The target, a DUF4286 family protein from Novosphingobium sp., has the sequence MAKYVMVVPTAPTRGQDDDYNAWYDNVHVGEVCSIPGINSCRRFEAAPDSSPNDPPSPYLAIYEIETDDVDSVVAELSRQAGAGEMNMSPALDLEQARMWVYRQR

The starting design, a 74-residue minibinder, has the sequence SNYLSDKELLKLFKEAKSLFKKGDKKDAKDQEKIIKALQKFMSQVYKQGRDPEEFVKNHSDDPGDVRLLSKLAV

The predicted pose of the binder on its target:
């Protein structure tokens, strides 16, 4: 098995920070981490005053993944979200949402 | 069959793309419309046992069209 991180900068829709954070913390992390191979998530707020480059978003999620097949893990996340099997909040700004996968050396 | 044709599926995708391009992405009501339109398209493709990413790649040369599908995978 190999270890990866899924790096997910996101932002709330206008004025929806409280709803967005409540949804992400109380609903979304649990649903994503229910996918086999996604083991945990830590969430962060940007620290722009301490960042020489502008952070890409006001919030960041880092998921830890351990799997033999990371493409299948990502595909299952896409399937659940797209099939309506996840609660996808309108407090999430889809335009600013991005996701990268990095493999641990 | 009772499944949508590829032409009908493509229309659903183009509707989701139009909402994404024209909507106020920072407005929660517009985000709800975009999410529902994306899920409507993707769920219909999945219902046929097919992959929405592969469907879009077969009908569009724009890599942004495939990236739109990934917006929910966060």
């Amino acid at each position: 098995m190999a270890k990866y991180v899924m790096v997910v900068p996101t932002a709330p829709t206008r004025g929806q920070d409280d709803d967005y954070n409540a949804w992400y913390d109380n609903v979304h992390v649990g649903e994503v981490c229910s996918i086999p191979g996604i083991n945990s998530c830590r969430r962060f707020e940007a620290a722009p005053d301490s960042s020489p480059n502008d952070p890409p978003s006001p919030y960041l999620a880092i998921y830890e993944i351990e799997t033999d097949d990371v493409d299948s893990v990502v595909a299952e996340l896409s399937r659940q979200a797209g099939a309506g099997e996840m609660n996808m909040s309108p407090a999430l700004d889809l335009e600013q949402a991005r996701m990268w996968v990095y493999r641990q050396r | 069959s009772n499944y949508l044709s590829d032409k009908e599926l493509l229309k659903l995708f183009k509707e989701a793309k139009s909402l994404f391009k024209k909507g106020d992405k920072k407005d929660a009501k517009d985000q709800e419309k975009i999410i529902k339109a994306l899920q409507k398209f993707m769920s219909q493709v999945y219902k046929q046992g097919r992959d929405p990413e592969e469907f879009v790649k077969n009908h569009s040369d724009d890599p942004g069209d495939v990236r739109l599908l990934s917006k929910l995978a966060v």

The site on the target runs from a helix bearing Leu77 to Ala83 into a long loop containing Met88, Pro90 and Leu94, with Thr13, Arg14 and Gln16 in another loop. The binder meets it mainly through helix 2, the preceding loop, and the end of helix 4 with its short tail. All structures and binding outcomes here are computational predictions, and none has been measured. Each trial makes replacements in the binder and is compared with the parent sequence, the best design so far.

Trial 1 combines Q39S and L72Y. Gln39, in helix 2, hydrogen-bonds to the backbone of target Ala81 and touches Gly82, while Leu72, in helix 4, rests against target Ala81 and Leu94. The variant scores far below the parent sequence, and no reliable binding arrangement emerges. Serine may be too short to reach the backbone, or tyrosine too bulky for the leucine's space.

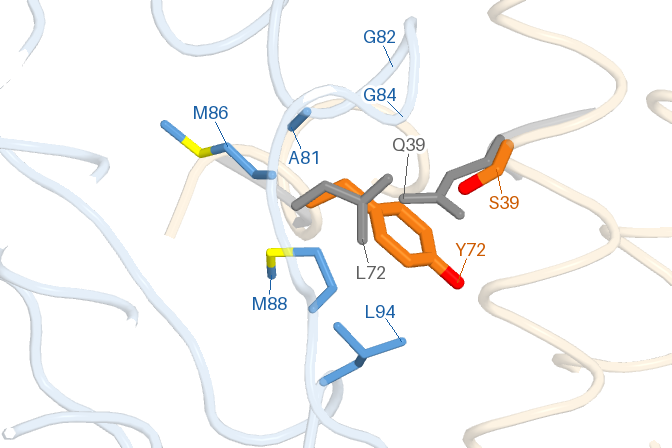
L72Y and Q39S near target Ala81, Gly82, Met88 and Leu94, with old side chains gray, new ones orange and target residues blue. In every panel, a dashed line is a polar contact in that particular model; a bond that most other predictions lack is treated as absent in the text.

Trial 2 makes F20Y in helix 1 and M42Q in helix 2. Phe20 lies against target Leu94 and Glu95, and Met42 against target Gly82. The predicted effect is positive, and both replacements enter the parent sequence. Tyr20 only grazes the target and Gln42 keeps the glycine contact, while binder Gln39 shifts toward target Gly84 and binder Leu72 reaches target Met88. More polar side chains may suit these partly exposed positions, though their contributions cannot be separated.

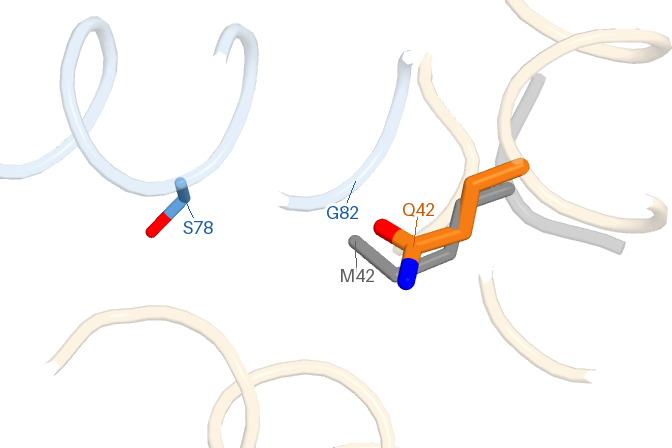
M42Q beside target Ser78 and Gly82.

Trial 3 pairs K25Q, at a loop lysine touching target Glu95, with E32Y, at a helix 2 glutamate touching target Pro90. By the score, the result is greatly inferior. Tyr32 still meets the proline, but Gln25 finds no lasting partner, and binder Gln31 loses its hydrogen bond to target Leu94. Removing a positive charge near Glu95 could be costly, as could fitting a ring beside Pro90.

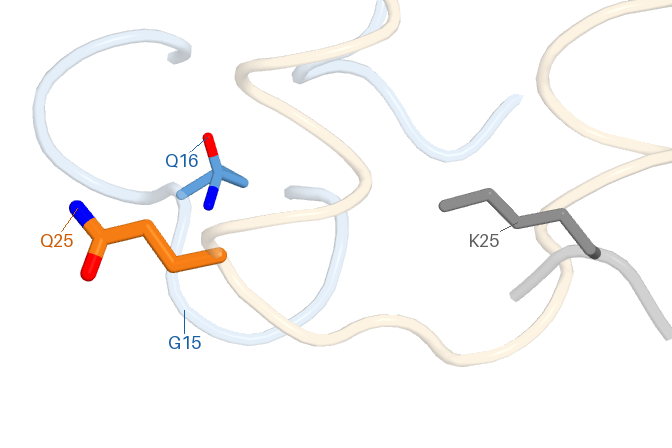
K25Q near target Gly15 and Gln16, with the old binder superimposed on the new pose.

Trial 4 introduces A28I and K71L. Ala28, in helix 2, touches target Gln16. Lys71, in helix 4, contacts target Leu94 and hydrogen-bonds to the backbone of Leu94, Glu95 and Ala97. The score is essentially unchanged, so the parent sequence stays. Ile28 adds contact with target Thr13, and binder Gln31 forms new hydrogen bonds, but the lysine's bonds disappear, as do those from binder Asp24 and Lys26 to target Arg14. Gains and losses may cancel.

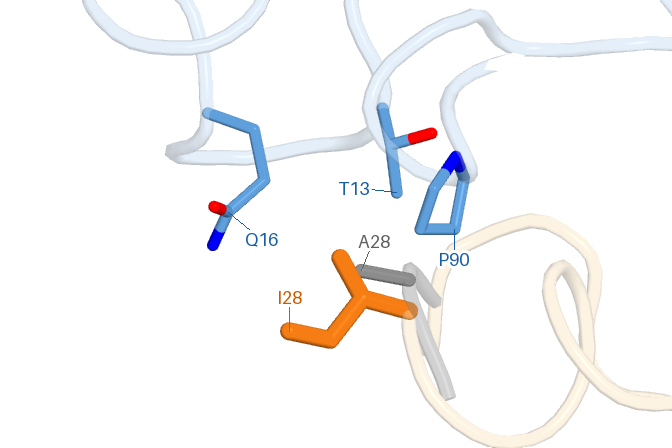
A28I among target Thr13, Gln16 and Pro90.

Trial 5 tests Q31N and Q39H, both in helix 2. Gln31 touches target Thr13, Pro90 and Leu94, bonding to the backbone of the last, and Gln39 bonds to target Ala81 and touches Gly84. The variant scores level with the parent sequence. Asn31 gives up the hydrogen bond and the Thr13 contact, whereas His39 keeps its bond and adds target Gly82 and Met88. Histidine apparently can take over glutamine's role as a donor.

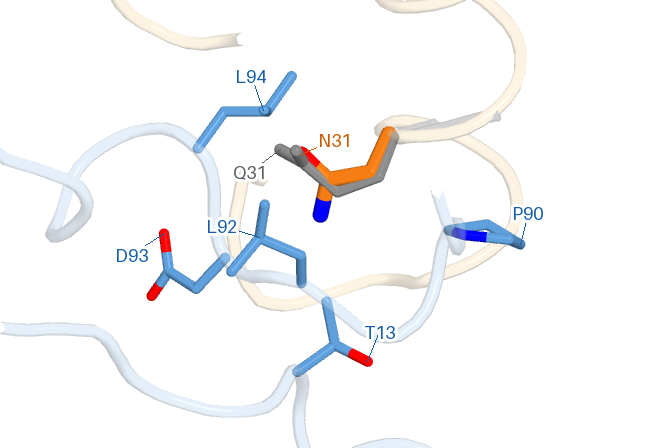
Q31N beside target Thr13, Pro90 and Leu94.

Trial 6 applies Q31M and E32V to the neighboring polar residues that both touch target Pro90. The predicted effect is strongly negative, with no dependable pose. Methionine cannot donate a hydrogen bond to the target backbone and valine is a poor helix former, but either explanation is conjecture.

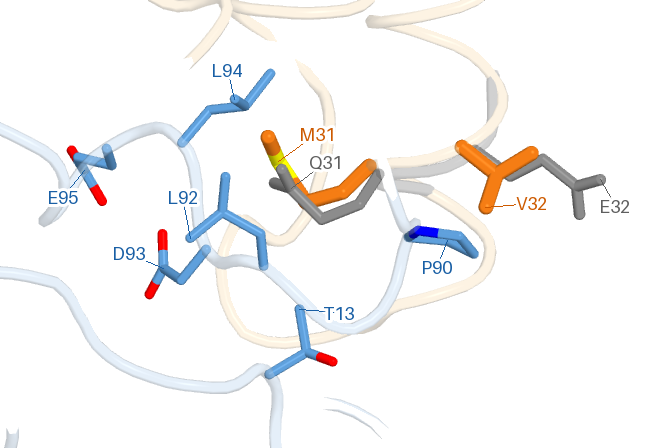
Q31M and E32V near target Pro90 and Leu94, with the variant superimposed on the earlier design's pose.

Trial 7 makes Q42R, opposite target Gly82, and L72W, where leucine sits among target Ala81, Met88 and Leu94. This pair scores far below the parent sequence and cannot be placed on the target with confidence. A second aromatic residue at position 72 has now accompanied a steep fall, suggesting limited room, although arginine may contribute.

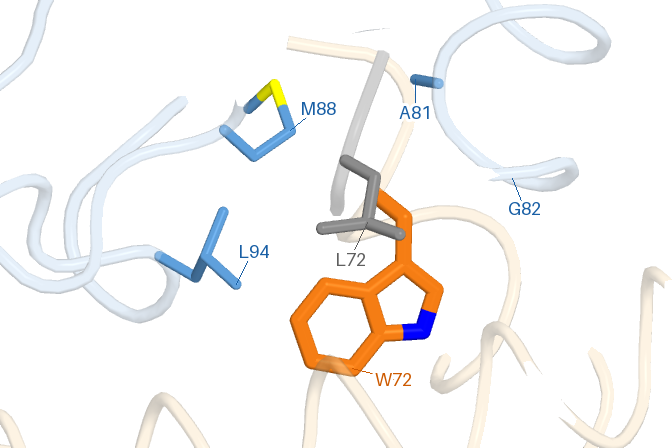
L72W among target Ala81, Gly82, Met88 and Leu94.

Trial 8 combines S43M and V74W. Ser43, in helix 2, touches target Ala83. The binder's terminal Val74 contacts target Val8 and Ala97, and its backbone bonds to target His28. The variant is much inferior by the score. Met43 keeps its contact and Trp74 adds target Leu77, Arg98 and Met99, yet binder residues 39, 72 and 73 each lose a partner. The extra bulk may push neighboring residues out of place.

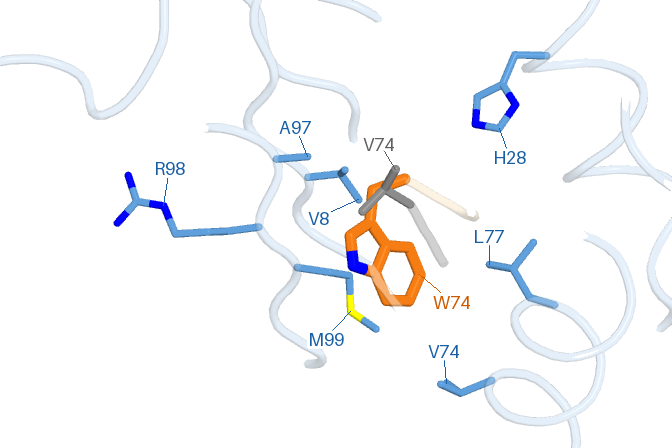
V74W among target Val8, His28, Leu77, Ala97, Arg98 and Met99.

Trial 9 shortens the glutamine that bonds to target Ala81, by Q39N, and restores methionine opposite target Gly82, by Q42M. The predicted effect is neutral, and neither is retained. Asn39 bonds to the backbone of both Ala81 and Gly82, and Met42 keeps the glycine contact. The shorter amide seems adequate here.

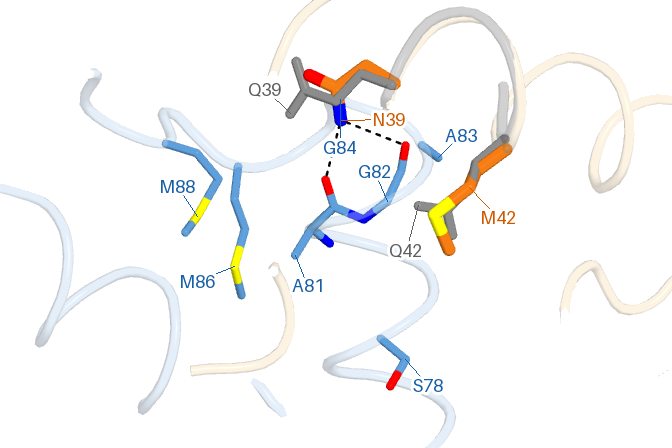
Q39N and Q42M near target Ala81, Gly82 and Gly84.

Trial 10 repeats Q42M with Q39R, again replacing the glutamines that face target Ala81 and Gly82. It scores far below the parent sequence. Arg39 bonds to the backbone of target Ala81 and Met86, but binder Ile35 and Leu72 lose target Met88, and binder Ser43 loses target Ala83. Only position 39 differs from trial 9, which implicates arginine. Its long, charged side chain probably disturbs the surrounding packing.

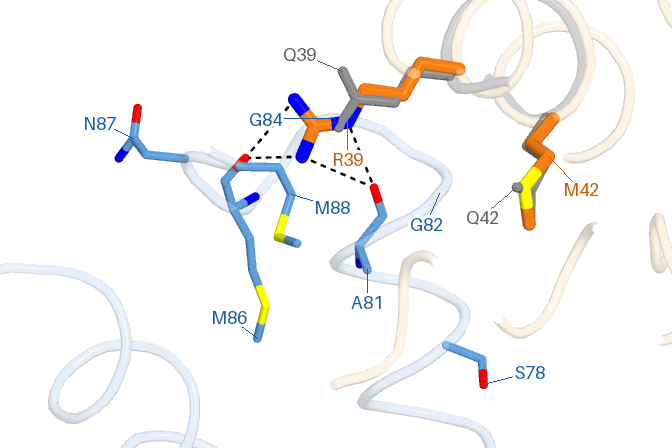
Q39R and Q42M near target Ala81, Gly82, Met86 and Met88.

Trial 11 makes K26S and Q31S. Lys26, in the loop, lies against target Arg14 and shares a backbone hydrogen bond with it, while Gln31 spans target Thr13, Pro90 and Leu94. The variant is superior by the score and becomes the parent sequence. Ser26 preserves the Arg14 contacts and bonds to target Asp93. Ser31 bonds to the backbone of target Pro90 and Leu92, and binder Ile34 gains contact with target Leu94. Small hydroxyl side chains plausibly allow a closer fit to the loop, though neither is tested alone.

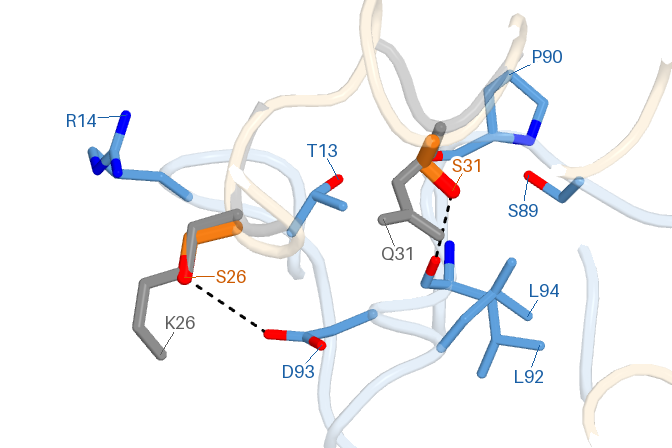
Q31S and K26S near target Arg14, Pro90, Leu92 and Asp93.

Trial 12 tests A28V and I34G in helix 2, where alanine touches target Gln16 and isoleucine covers target Leu94. The predicted effect is severely negative, and the binding mode becomes uncertain. Since position 28 accommodated isoleucine earlier, glycine is the likelier cause: it removes a hydrophobic contact and tends to destabilize helices.

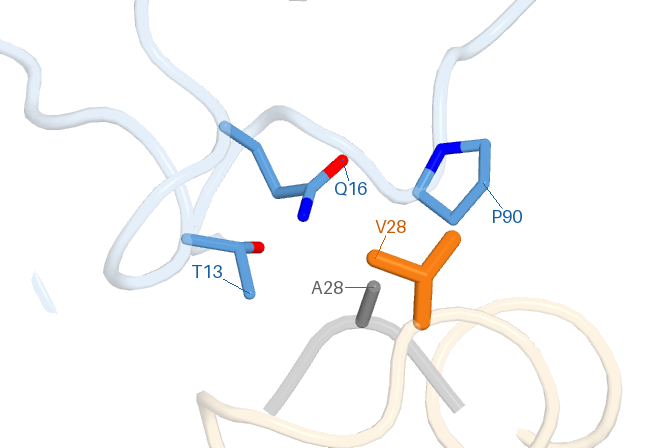
A28V near target Thr13, Gln16 and Pro90.

Trial 13 introduces S31E and I34K, replacing the serine bonded to target Pro90 and Leu92 and the isoleucine against target Leu94. The pair is far inferior by the score. Glu31 lies close to the like charge of target Asp93, Lys34 merely brushes target Glu95, and binder Lys71 loses its hydrogen bonds. Repulsion and the loss of hydrophobic cover are both plausible causes.

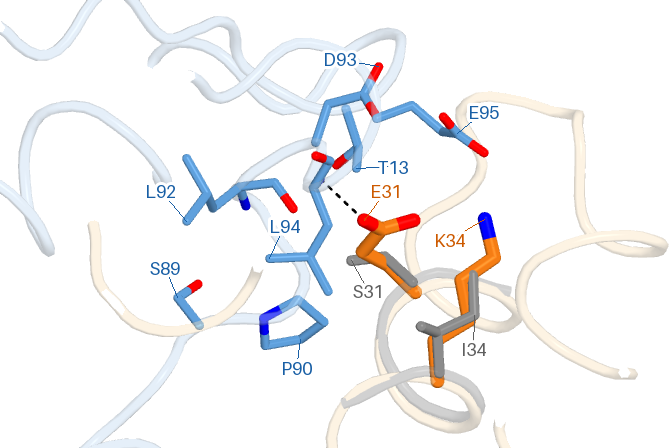
S31E and I34K near target Pro90, Asp93, Leu94 and Glu95.

Trial 14 combines K71L, at the lysine bonded to the target's loop backbone, with A73I, at a tail residue touching target Leu77 and Ser78. The score hardly moves, and the parent sequence stands. Leu71 contacts target Leu94, Ile73 keeps the alanine's partners, and the binder's Val74 gains a bond to target Tyr63. As in trial 4, the lysine's hydrogen bonds appear replaceable, perhaps because other contacts compensate.

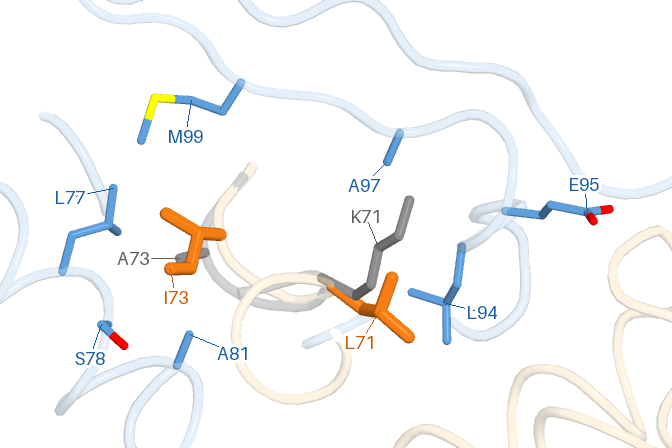
K71L and A73I near target Leu77, Ser78, Leu94 and Ala97.

Trial 15 makes K71E and L72Q, changing the same lysine and the leucine between target Ala81 and Leu94. The variant scores far below the parent sequence. Both new side chains make only glancing contact. Glutamate cannot donate to backbone carbonyls and may be repelled by target Glu95, while glutamine is a poor match for a nonpolar surface.

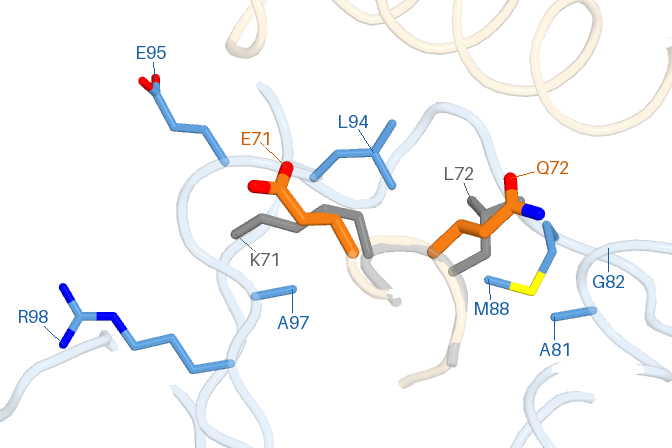
K71E and L72Q near target Ala81, Met88, Leu94 and Glu95.

Trial 16 pairs Q42E, opposite target Gly82, with L72Q, again removing the leucine from target Ala81 and Leu94. The predicted effect is strongly negative. Glu42 retains its contact, but Gln72 no longer reaches Leu94, and binder Ser43 loses target Ala83. The recurrence points toward L72Q, without clearing either glutamate.

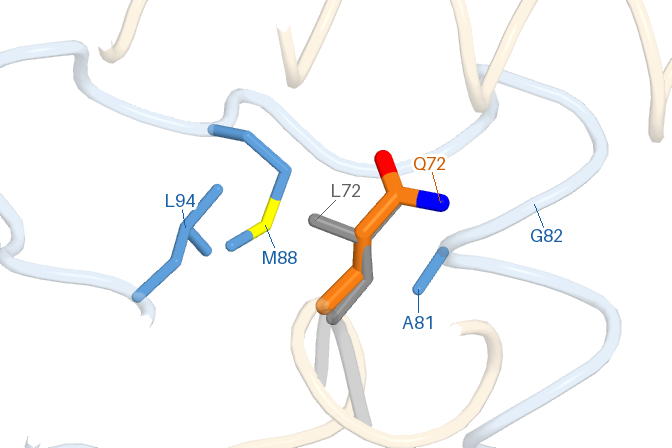
L72Q among target Ala81, Gly82, Met88 and Leu94.

The best design comes from trial 11 and carries F20Y, K26S, Q31S and M42Q. It scores far above the starting design and has a confidently predicted interface. Its sequence is SNYLSDKELLKLFKEAKSLYKKGDKSDAKDSEKIIKALQKFQSQVYKQGRDPEEFVKNHSDDPGDVRLLSKLAV

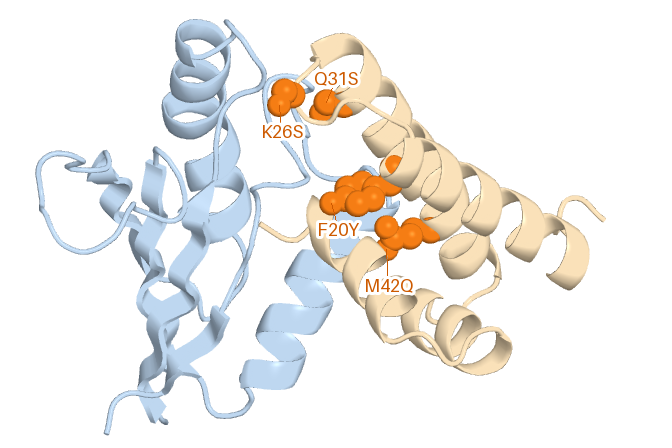
The final complex, with the target pale blue, the binder pale orange and side chains that differ from the start shown as orange spheres.

For this target, the predictions favor aliphatic side chains around its Leu94, supplied by binder Ile34 and Leu72, with the untested Ile35 covering target Met88. They favor small hydrogen-bonding residues at binder positions 26 and 31, facing the target's Pro90 to Asp93 segment, and a medium-sized donor such as glutamine, asparagine or histidine at 39, facing target Ala81. Binder Tyr20 and Gln42 are favored as a pair, and position 71 accepts lysine or leucine.

The predictions most directly disfavor arginine at binder position 39. On the evidence of paired replacements, they also argue against aromatic or polar residues at 72, glycine or lysine at 34, glutamate at 31 or 71, added bulk at 43 and 74, and giving up Lys25 or Glu32.